Shaping a nanobody against an HSR domain-containing protein

Our starting design is a nanobody that rests against a largely helical face of its target, an HSR domain-containing protein. Every structure and binding outcome here is a prediction, with no experimental measurement behind it.

The target: MFSLVQNKKISHEAFLNHFKQNKVEISNTITELFPFLESLRDCSLIMEESYNDSQEAHRNLIPVGKVVYNTLCCLEKNFGRSLLQVLFSRVHLKEYPDLIHLSKQRREKSREPA

The starting binder: QVQLVESGGGLVQPGGSLRLSCAASGFTLDDYNMGWFRQDPGKEREFVAALIWLDDSPAYADSVKGRFTISRDNAKNTLYLQMNNPKPEDTAVYYCARSDHEFTVDYEKAYDYWGQGTQVTVSS

The predicted pose of the binder on its target:
Amino acid sequence: MFSLVQNKKISHEAFLNHFKQNKVEISNTITELFPFLESLRDCSLIMEESYNDSQEAHRNLIPVGKVVYNTLCCLEKNFGRSLLQVLFSRVHLKEYPDLIHLSKQRREKSREPA
Amino acid sequence: QVQLVESGGGLVQPGGSLRLSCAASGFTLDDYNMGWFRQDPGKEREFVAALIWLDDSPAYADSVKGRFTISRDNAKNTLYLQMNNPKPEDTAVYYCARSDHEFTVDYEKAYDYWGQGTQVTVSS
């Protein structure tokens, strides 16, 4: 029990650090706003107002990568594993294939010493 | 080496129940994200359910939410899919799979090891 709980705590911190360290790279792989923004809105990770503001920014010629990066910065403030599951979902990996390279992070597995 | 062996498939009546089992060997099951997928002939594999190693939380496809339950028994190193109230649309070969990907649970390309599959047929 204690080692399982400790492993889960360490993994949560590692997931947040992975997200923080890779926001630019994630933004570079997300080359179109659909379905990125719609997935986040539909999962209640961003609100309708934020969705509309992001669409308006793009209509005002802010590049997709910058809109995505700003969205990720806002999501960082309430980071949870559900964000990573939506971000790296099948829908996104099909539209943004290079994103799959960021769906892993190095982790400590439960291994017995020899 | 790594093996996943599904069992428990068969014929089931609509509204009945069936439990699929996936016996894992060569690794400790709760160290990985584990998933169930299904496939109709001539179609791509469809995500059904996953069990996330980090917190034991389940993820389900919308088509099976409220009807199917994923679980595991660490003592037996076995993953389960409890199928309640199955529908004819649930007829498929069901596959158990293991993933090294931490964040992707619903995409077959994130899974590195697969079982041989077990047929589930829901009578119409």

Numbering runs sequentially along each chain, without an antibody scheme. In the binder's CDR3 loop, Phe103 sits among the target's Phe15, His18, Leu84 and Phe88, while Tyr107 lies against target Arg90, Leu93 and Lys94. CDR2 reaches target Phe15 and Arg81, and CDR1 meets the target's C-terminal tail. All mutations are in the binder.

What is your best estimate: does the CDR3 pair F103H and Y107S strengthen, weaken or preserve binding? It weakens it greatly, by this prediction. The design cannot be placed reliably, so its contacts are unknown. Trading two large aromatics for smaller, more polar groups probably costs packing, but we cannot divide the blame.

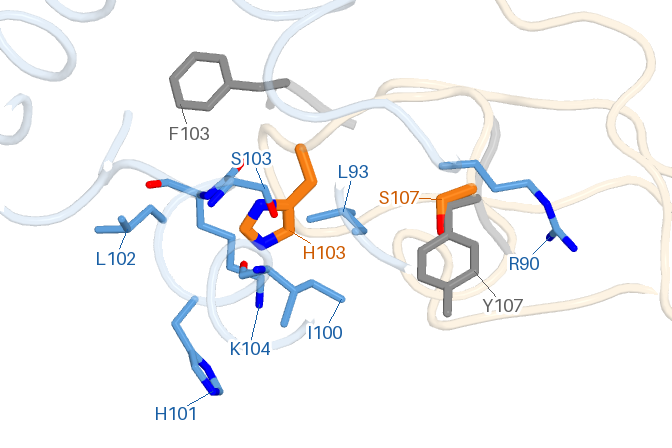
F103H and Y107S overlaid on the earlier pose near target Arg90, Leu93 and Ser103, with old side chains gray, new ones orange and target residues blue. Each close-up shows one of several predicted models, with close polar atoms joined by dashes; some don't hold up in repeat predictions, and the text doesn't count them.

Can Y107I alone be regarded as beneficial? No, it is predicted to be highly detrimental, and again no dependable pose emerges. Isoleucine is hydrophobic, but presumably cannot cover target Leu93 and the stems of Arg90 and Lys94 as a flat ring does.

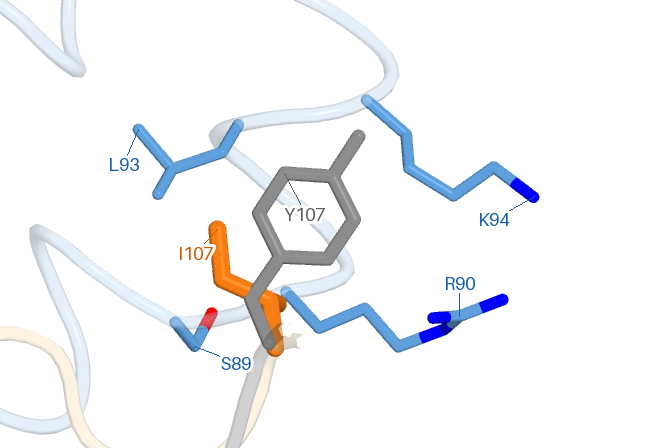
Y107I overlaid on the earlier pose, beside target Arg90, Leu93 and Lys94.

Should we prioritize H101Y with Y107E? No, predicted binding falls steeply. The binder's His101 touches target Ile100 and Lys104 and hydrogen-bonds to Ser103; where the replacements sit is uncertain. Glutamate might seem suited to target Arg90 and Lys94, yet opposite charge does not rescue this pair.

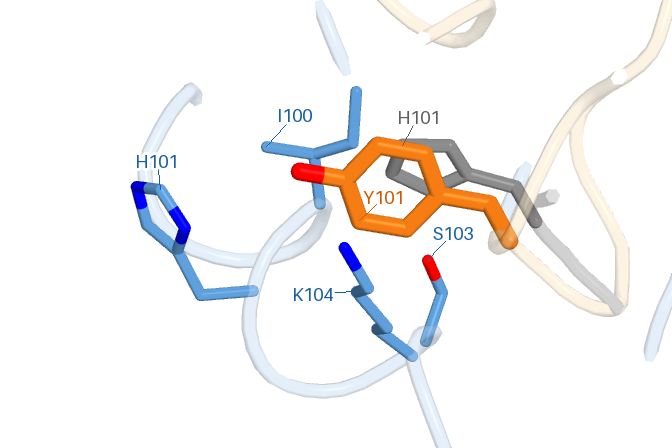
H101Y with target Ile100, Ser103 and Lys104.

Does Y107Q leave binding intact? No, it severely impairs modelled binding, leaving no trustworthy pose. A flexible amide apparently cannot replace the ring against target Leu93 either. The starting design remains the current lead.

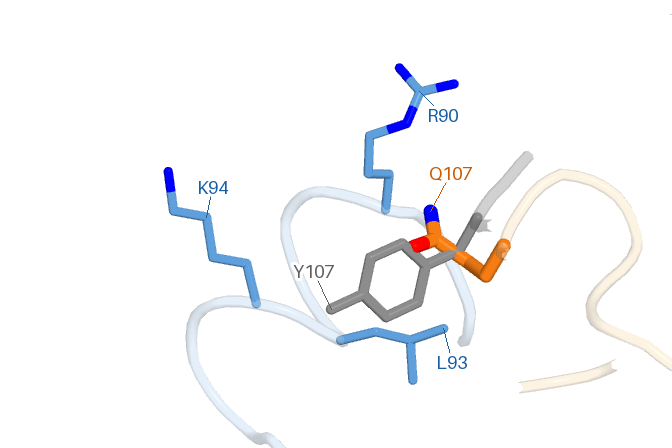
Y107Q with target Arg90, Leu93 and Lys94.

For F103W, which way, if any, does binding move? Upward: predicted binding improves. Tryptophan keeps the contacts with target Phe15, His18, Leu84 and Phe88 and the backbone hydrogen bond to Ser103, and also reaches Phe19, suggesting that it fills the pocket more fully. Binder Asp100 gains a salt bridge to target Lys104. This becomes the current lead.

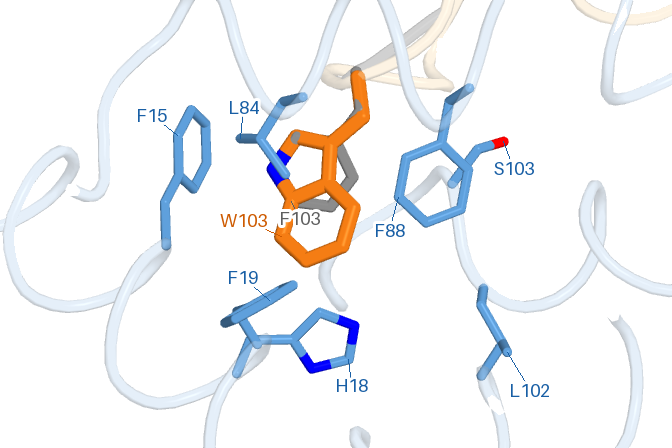
F103W among target Phe15, His18, Phe19, Leu84 and Phe88.

Would you estimate that E102V, next door, strengthens, weakens or preserves binding? Weakens, by this estimate. Valine retains the backbone bond to target Ser103 but loses glutamate's salt bridge to Arg107, hydrogen bond to Gln105 and contact with Phe15. The negative charge seems to matter.

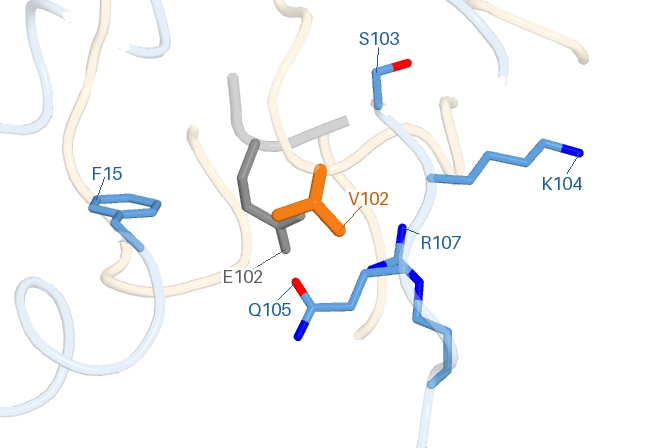
E102V with target Phe15, Ser103, Gln105 and Arg107.

Can E102D be counted as beneficial? Yes, it is predicted to help. Aspartate keeps the target Arg107 salt bridge and Phe15 contact, while binder Trp103 gains a hydrogen bond to target Gln105 and binder Thr104 settles against target Phe88 and Ser103. The shorter acid may seat the loop more snugly, and we carry it forward.

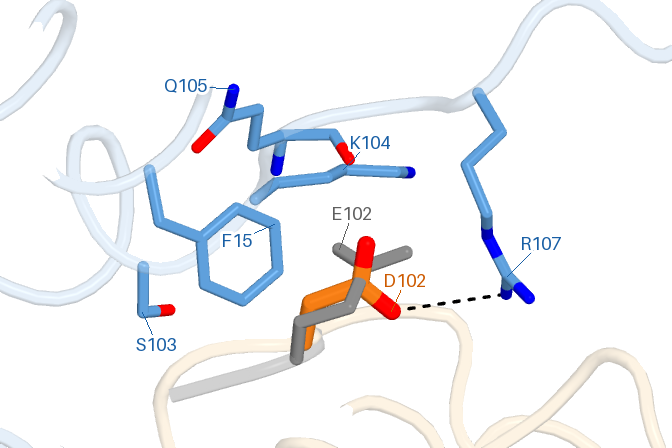
E102D with target Phe15, Ser103, Gln105 and Arg107.

Should L54Y in CDR2, with K109H in CDR3, be a priority? Yes, computed binding rises, and both join the current lead. Leucine touches target Ser11, His12 and Phe15, tyrosine only Phe15, and binder position 109 just grazes target Ile100 either way. With gains and losses elsewhere, the contacts do not explain the improvement or single out either mutation.

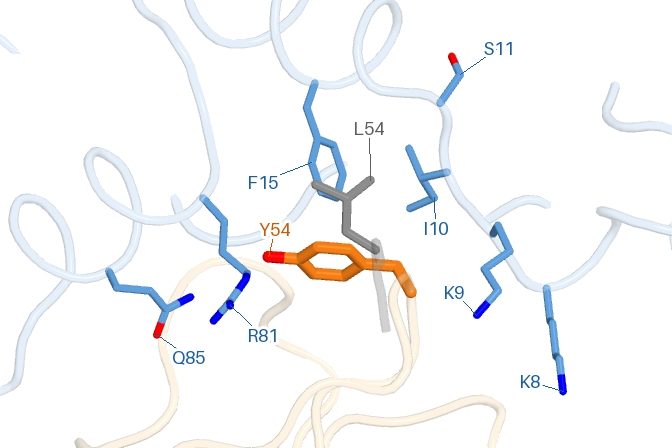
L54Y with target Ile10, Ser11, Phe15 and Arg81.

Does binding stay intact with W53Q in CDR2? No, predicted binding suffers. Tryptophan lies across target Lys8, Lys9, Ile10 and Arg107, whereas glutamine merely brushes Arg107. This stretch seems to need more nonpolar surface than glutamine offers.

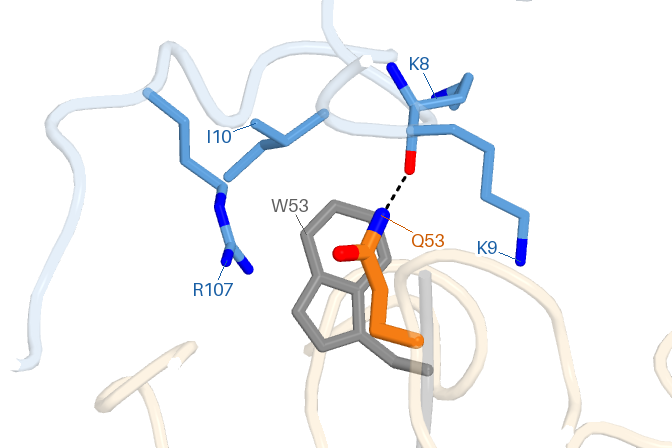
W53Q with target Lys8, Lys9, Ile10 and Arg107.

In which direction, if any, do I52W and W53M take binding? Upward, in the prediction. Isoleucine hardly reaches target Arg81 and Gln85, but tryptophan rests against both and Leu84. Methionine keeps target Lys9 and Ile10, trades Lys8 and Arg107 for Phe15, and bonds to Lys9 through its backbone. The pose shifts: binder Tyr54 gains target His12, Phe79 and Gly80, and binder Asp100 loses its salt bridge. Redistributing bulk may help the whole loop fit, and the mutations go forward together.

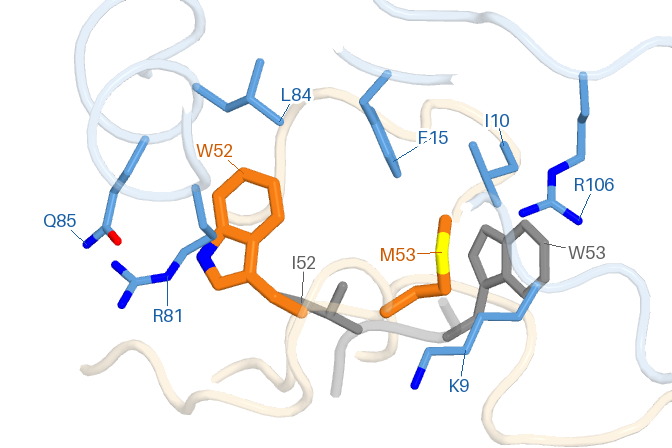
I52W and W53M with target Lys9, Ile10, Phe15, Arg81, Leu84 and Gln85.

Do you expect H109W to strengthen, weaken or preserve binding? It weakens it sharply, by this estimate. Histidine only skims target Ile100, and tryptophan finds no lasting partner. Farther away, binder Met53 and Tyr54 lose some packing, but the local contacts do not explain so large a fall.

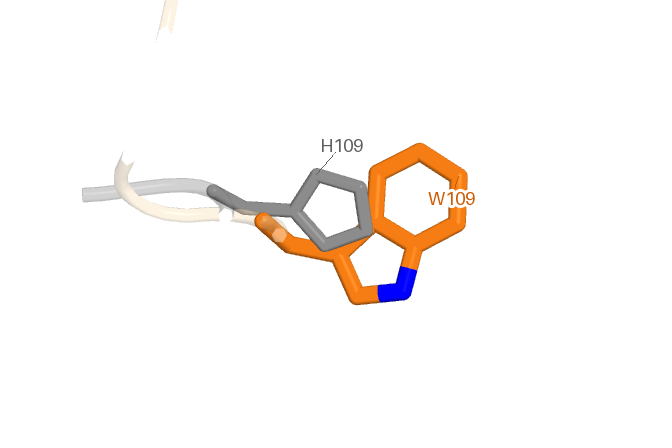
H109W, with no target residue close enough to be drawn.

Can Y54L with D55Q be called beneficial? No, the pair is predicted to be detrimental. Leucine gives up tyrosine's hydrogen bond to target His12 and its contacts with Phe79, Arg81 and Leu84, while neutral glutamine loses aspartate's salt bridge to Arg81. Either loss could contribute.

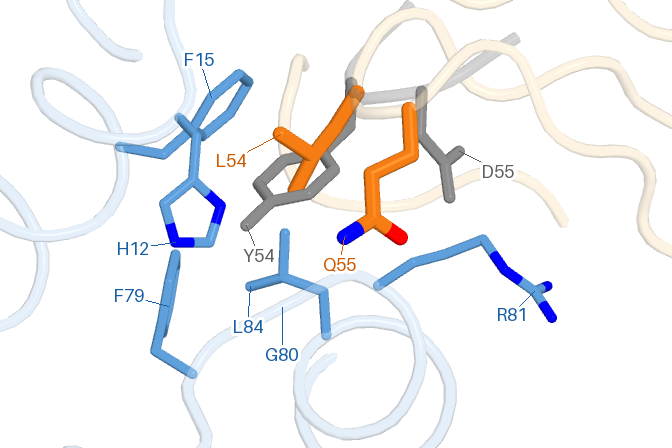
Y54L and D55Q with target His12, Phe15, Phe79 and Arg81.

Should we prioritize W103V? No, expected binding falls a long way. Valine keeps the backbone bond to target Ser103 but no longer reaches His18, Phe19 or Phe79, and the hydrogen bond to Gln105 goes. It probably leaves the pocket underfilled.

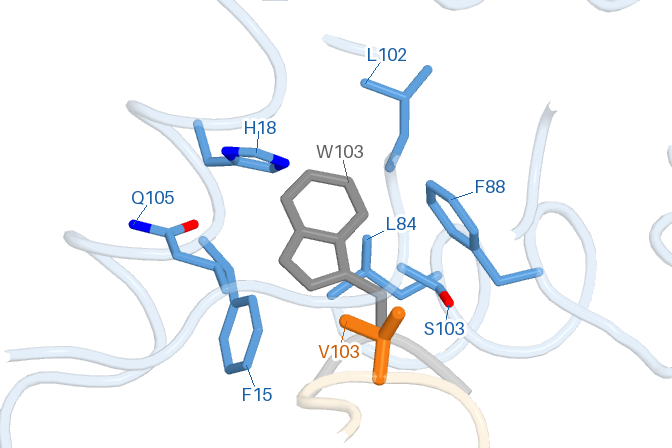
W103V with target Phe15, His18, Leu84 and Phe88.

Does D100N in CDR3 leave binding intact? Yes, predicted binding is essentially untouched. Aspartate has only a glancing contact with target Lys104, while asparagine hydrogen-bonds to target Glu108. The new bond brings no evident advantage, so the current lead stands.

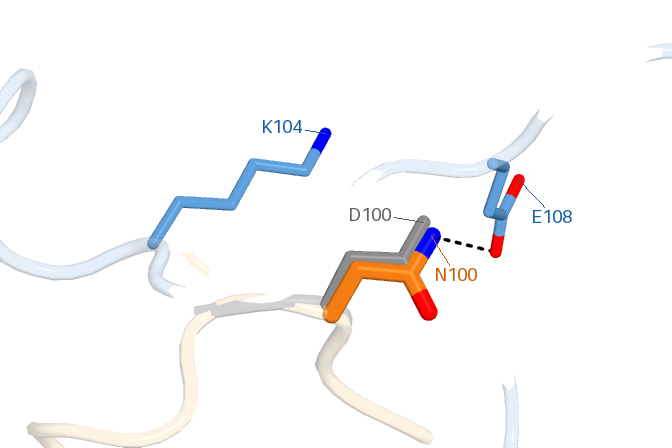
D100N with target Lys104 and Glu108.

For T28A in CDR1, what is the direction of any change? There is no appreciable change in computed binding. Neither threonine nor alanine holds a contact with the target, which likely explains the indifference. We keep threonine.

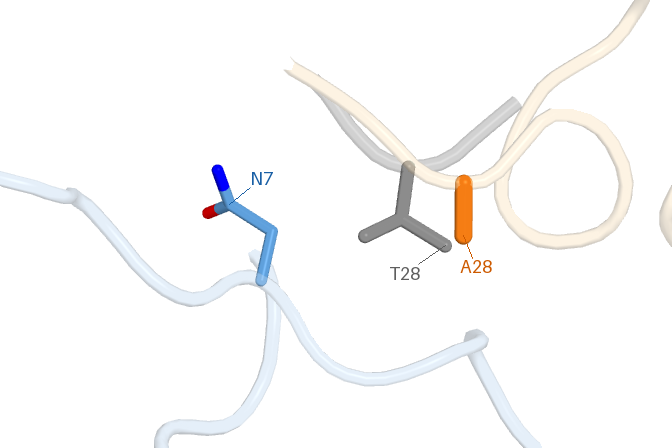
T28A with target Asn7.

What is your estimate for Y54L with W103F: stronger, weaker or preserved binding? About preserved, by this prediction, and the current lead stays. Leucine loses the hydrogen bond to target His12 but still touches it, along with Phe15 and Arg81. Phenylalanine gives up target Phe19 and Phe79 but occupies the same pocket. The contacts do not explain why these losses cost so little. Still, leucine's tolerance here hints that D55Q was the costlier half of the earlier pair.

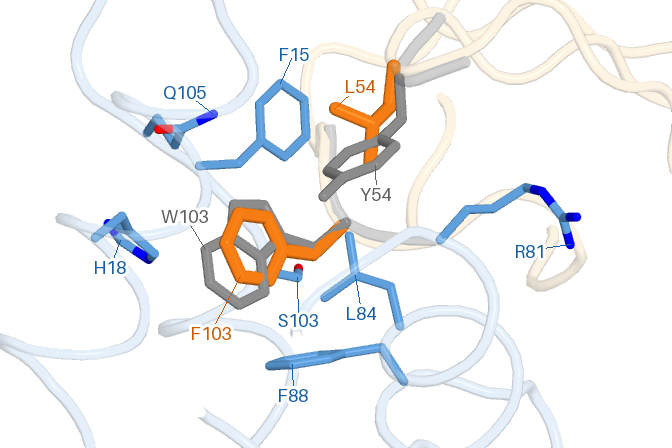
Y54L and W103F with target Phe15, His18, Arg81, Leu84 and Phe88.

Can W52Y with M53W be regarded as beneficial? No, it is detrimental to modelled binding. Tyrosine keeps target Gln85 but loses Arg81 and Leu84. Tryptophan regains target Lys8 and Arg107 while losing Phe15, and binder Tyr54 loses its bond to target His12 and its contacts with Phe79 and Gly80. The pair appears to undo the fit of CDR2.

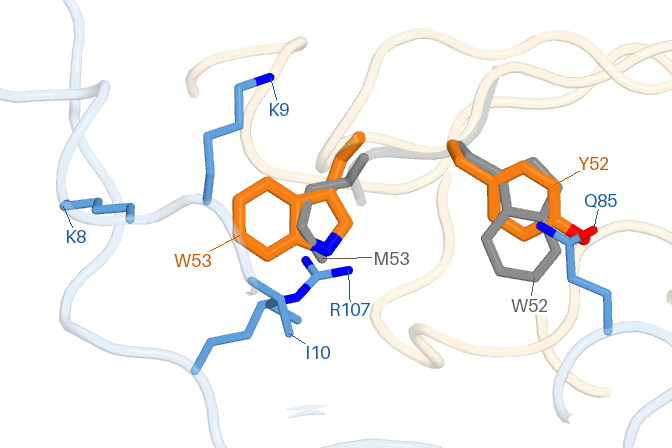
W52Y and M53W near target Lys8, Lys9, Ile10, Gln85 and Arg107, with the old binder overlaid on the new pose.

The best design overall carries I52W, W53M, L54Y, E102D, F103W and K109H. It has a confidently modelled interface and is predicted to bind far better than the start.

Its sequence: QVQLVESGGGLVQPGGSLRLSCAASGFTLDDYNMGWFRQDPGKEREFVAALWMYDDSPAYADSVKGRFTISRDNAKNTLYLQMNNPKPEDTAVYYCARSDHDWTVDYEHAYDYWGQGTQVTVSS

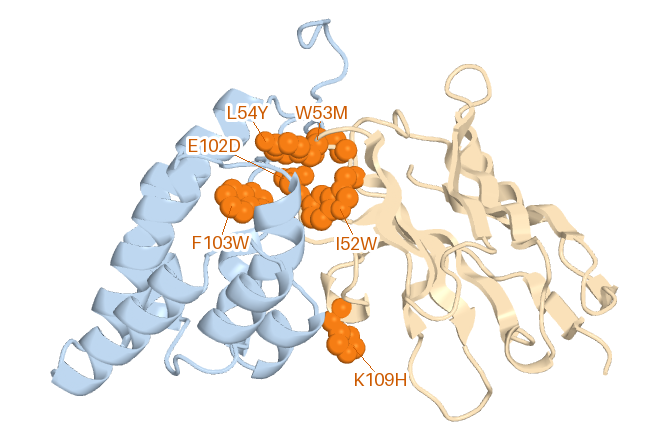
The whole final complex, with the target pale blue, the binder pale orange and side chains that differ from the start as orange spheres.

So what does this target want? In CDR3, the predictions favor a large aromatic at 103 for the pocket lined by target Phe15, His18, Leu84 and Phe88: tryptophan wins the direct comparison, though phenylalanine can serve. They favor tyrosine at 107 and an acid at 102, preferably aspartate, which pairs with an arginine in the target's tail (Arg106 in the final pose). In CDR2, they favor Trp52 together with Met53, tyrosine or possibly leucine at 54, and probably an acid at 55 facing target Arg81.

Binder positions 28 and 100 tolerate the mild changes tried. The predictions argue against a small side chain at 103, a nonaromatic one at 107, loss of the charge at 102, glutamine at 53, and tryptophan at 109, even though that position scarcely meets the target.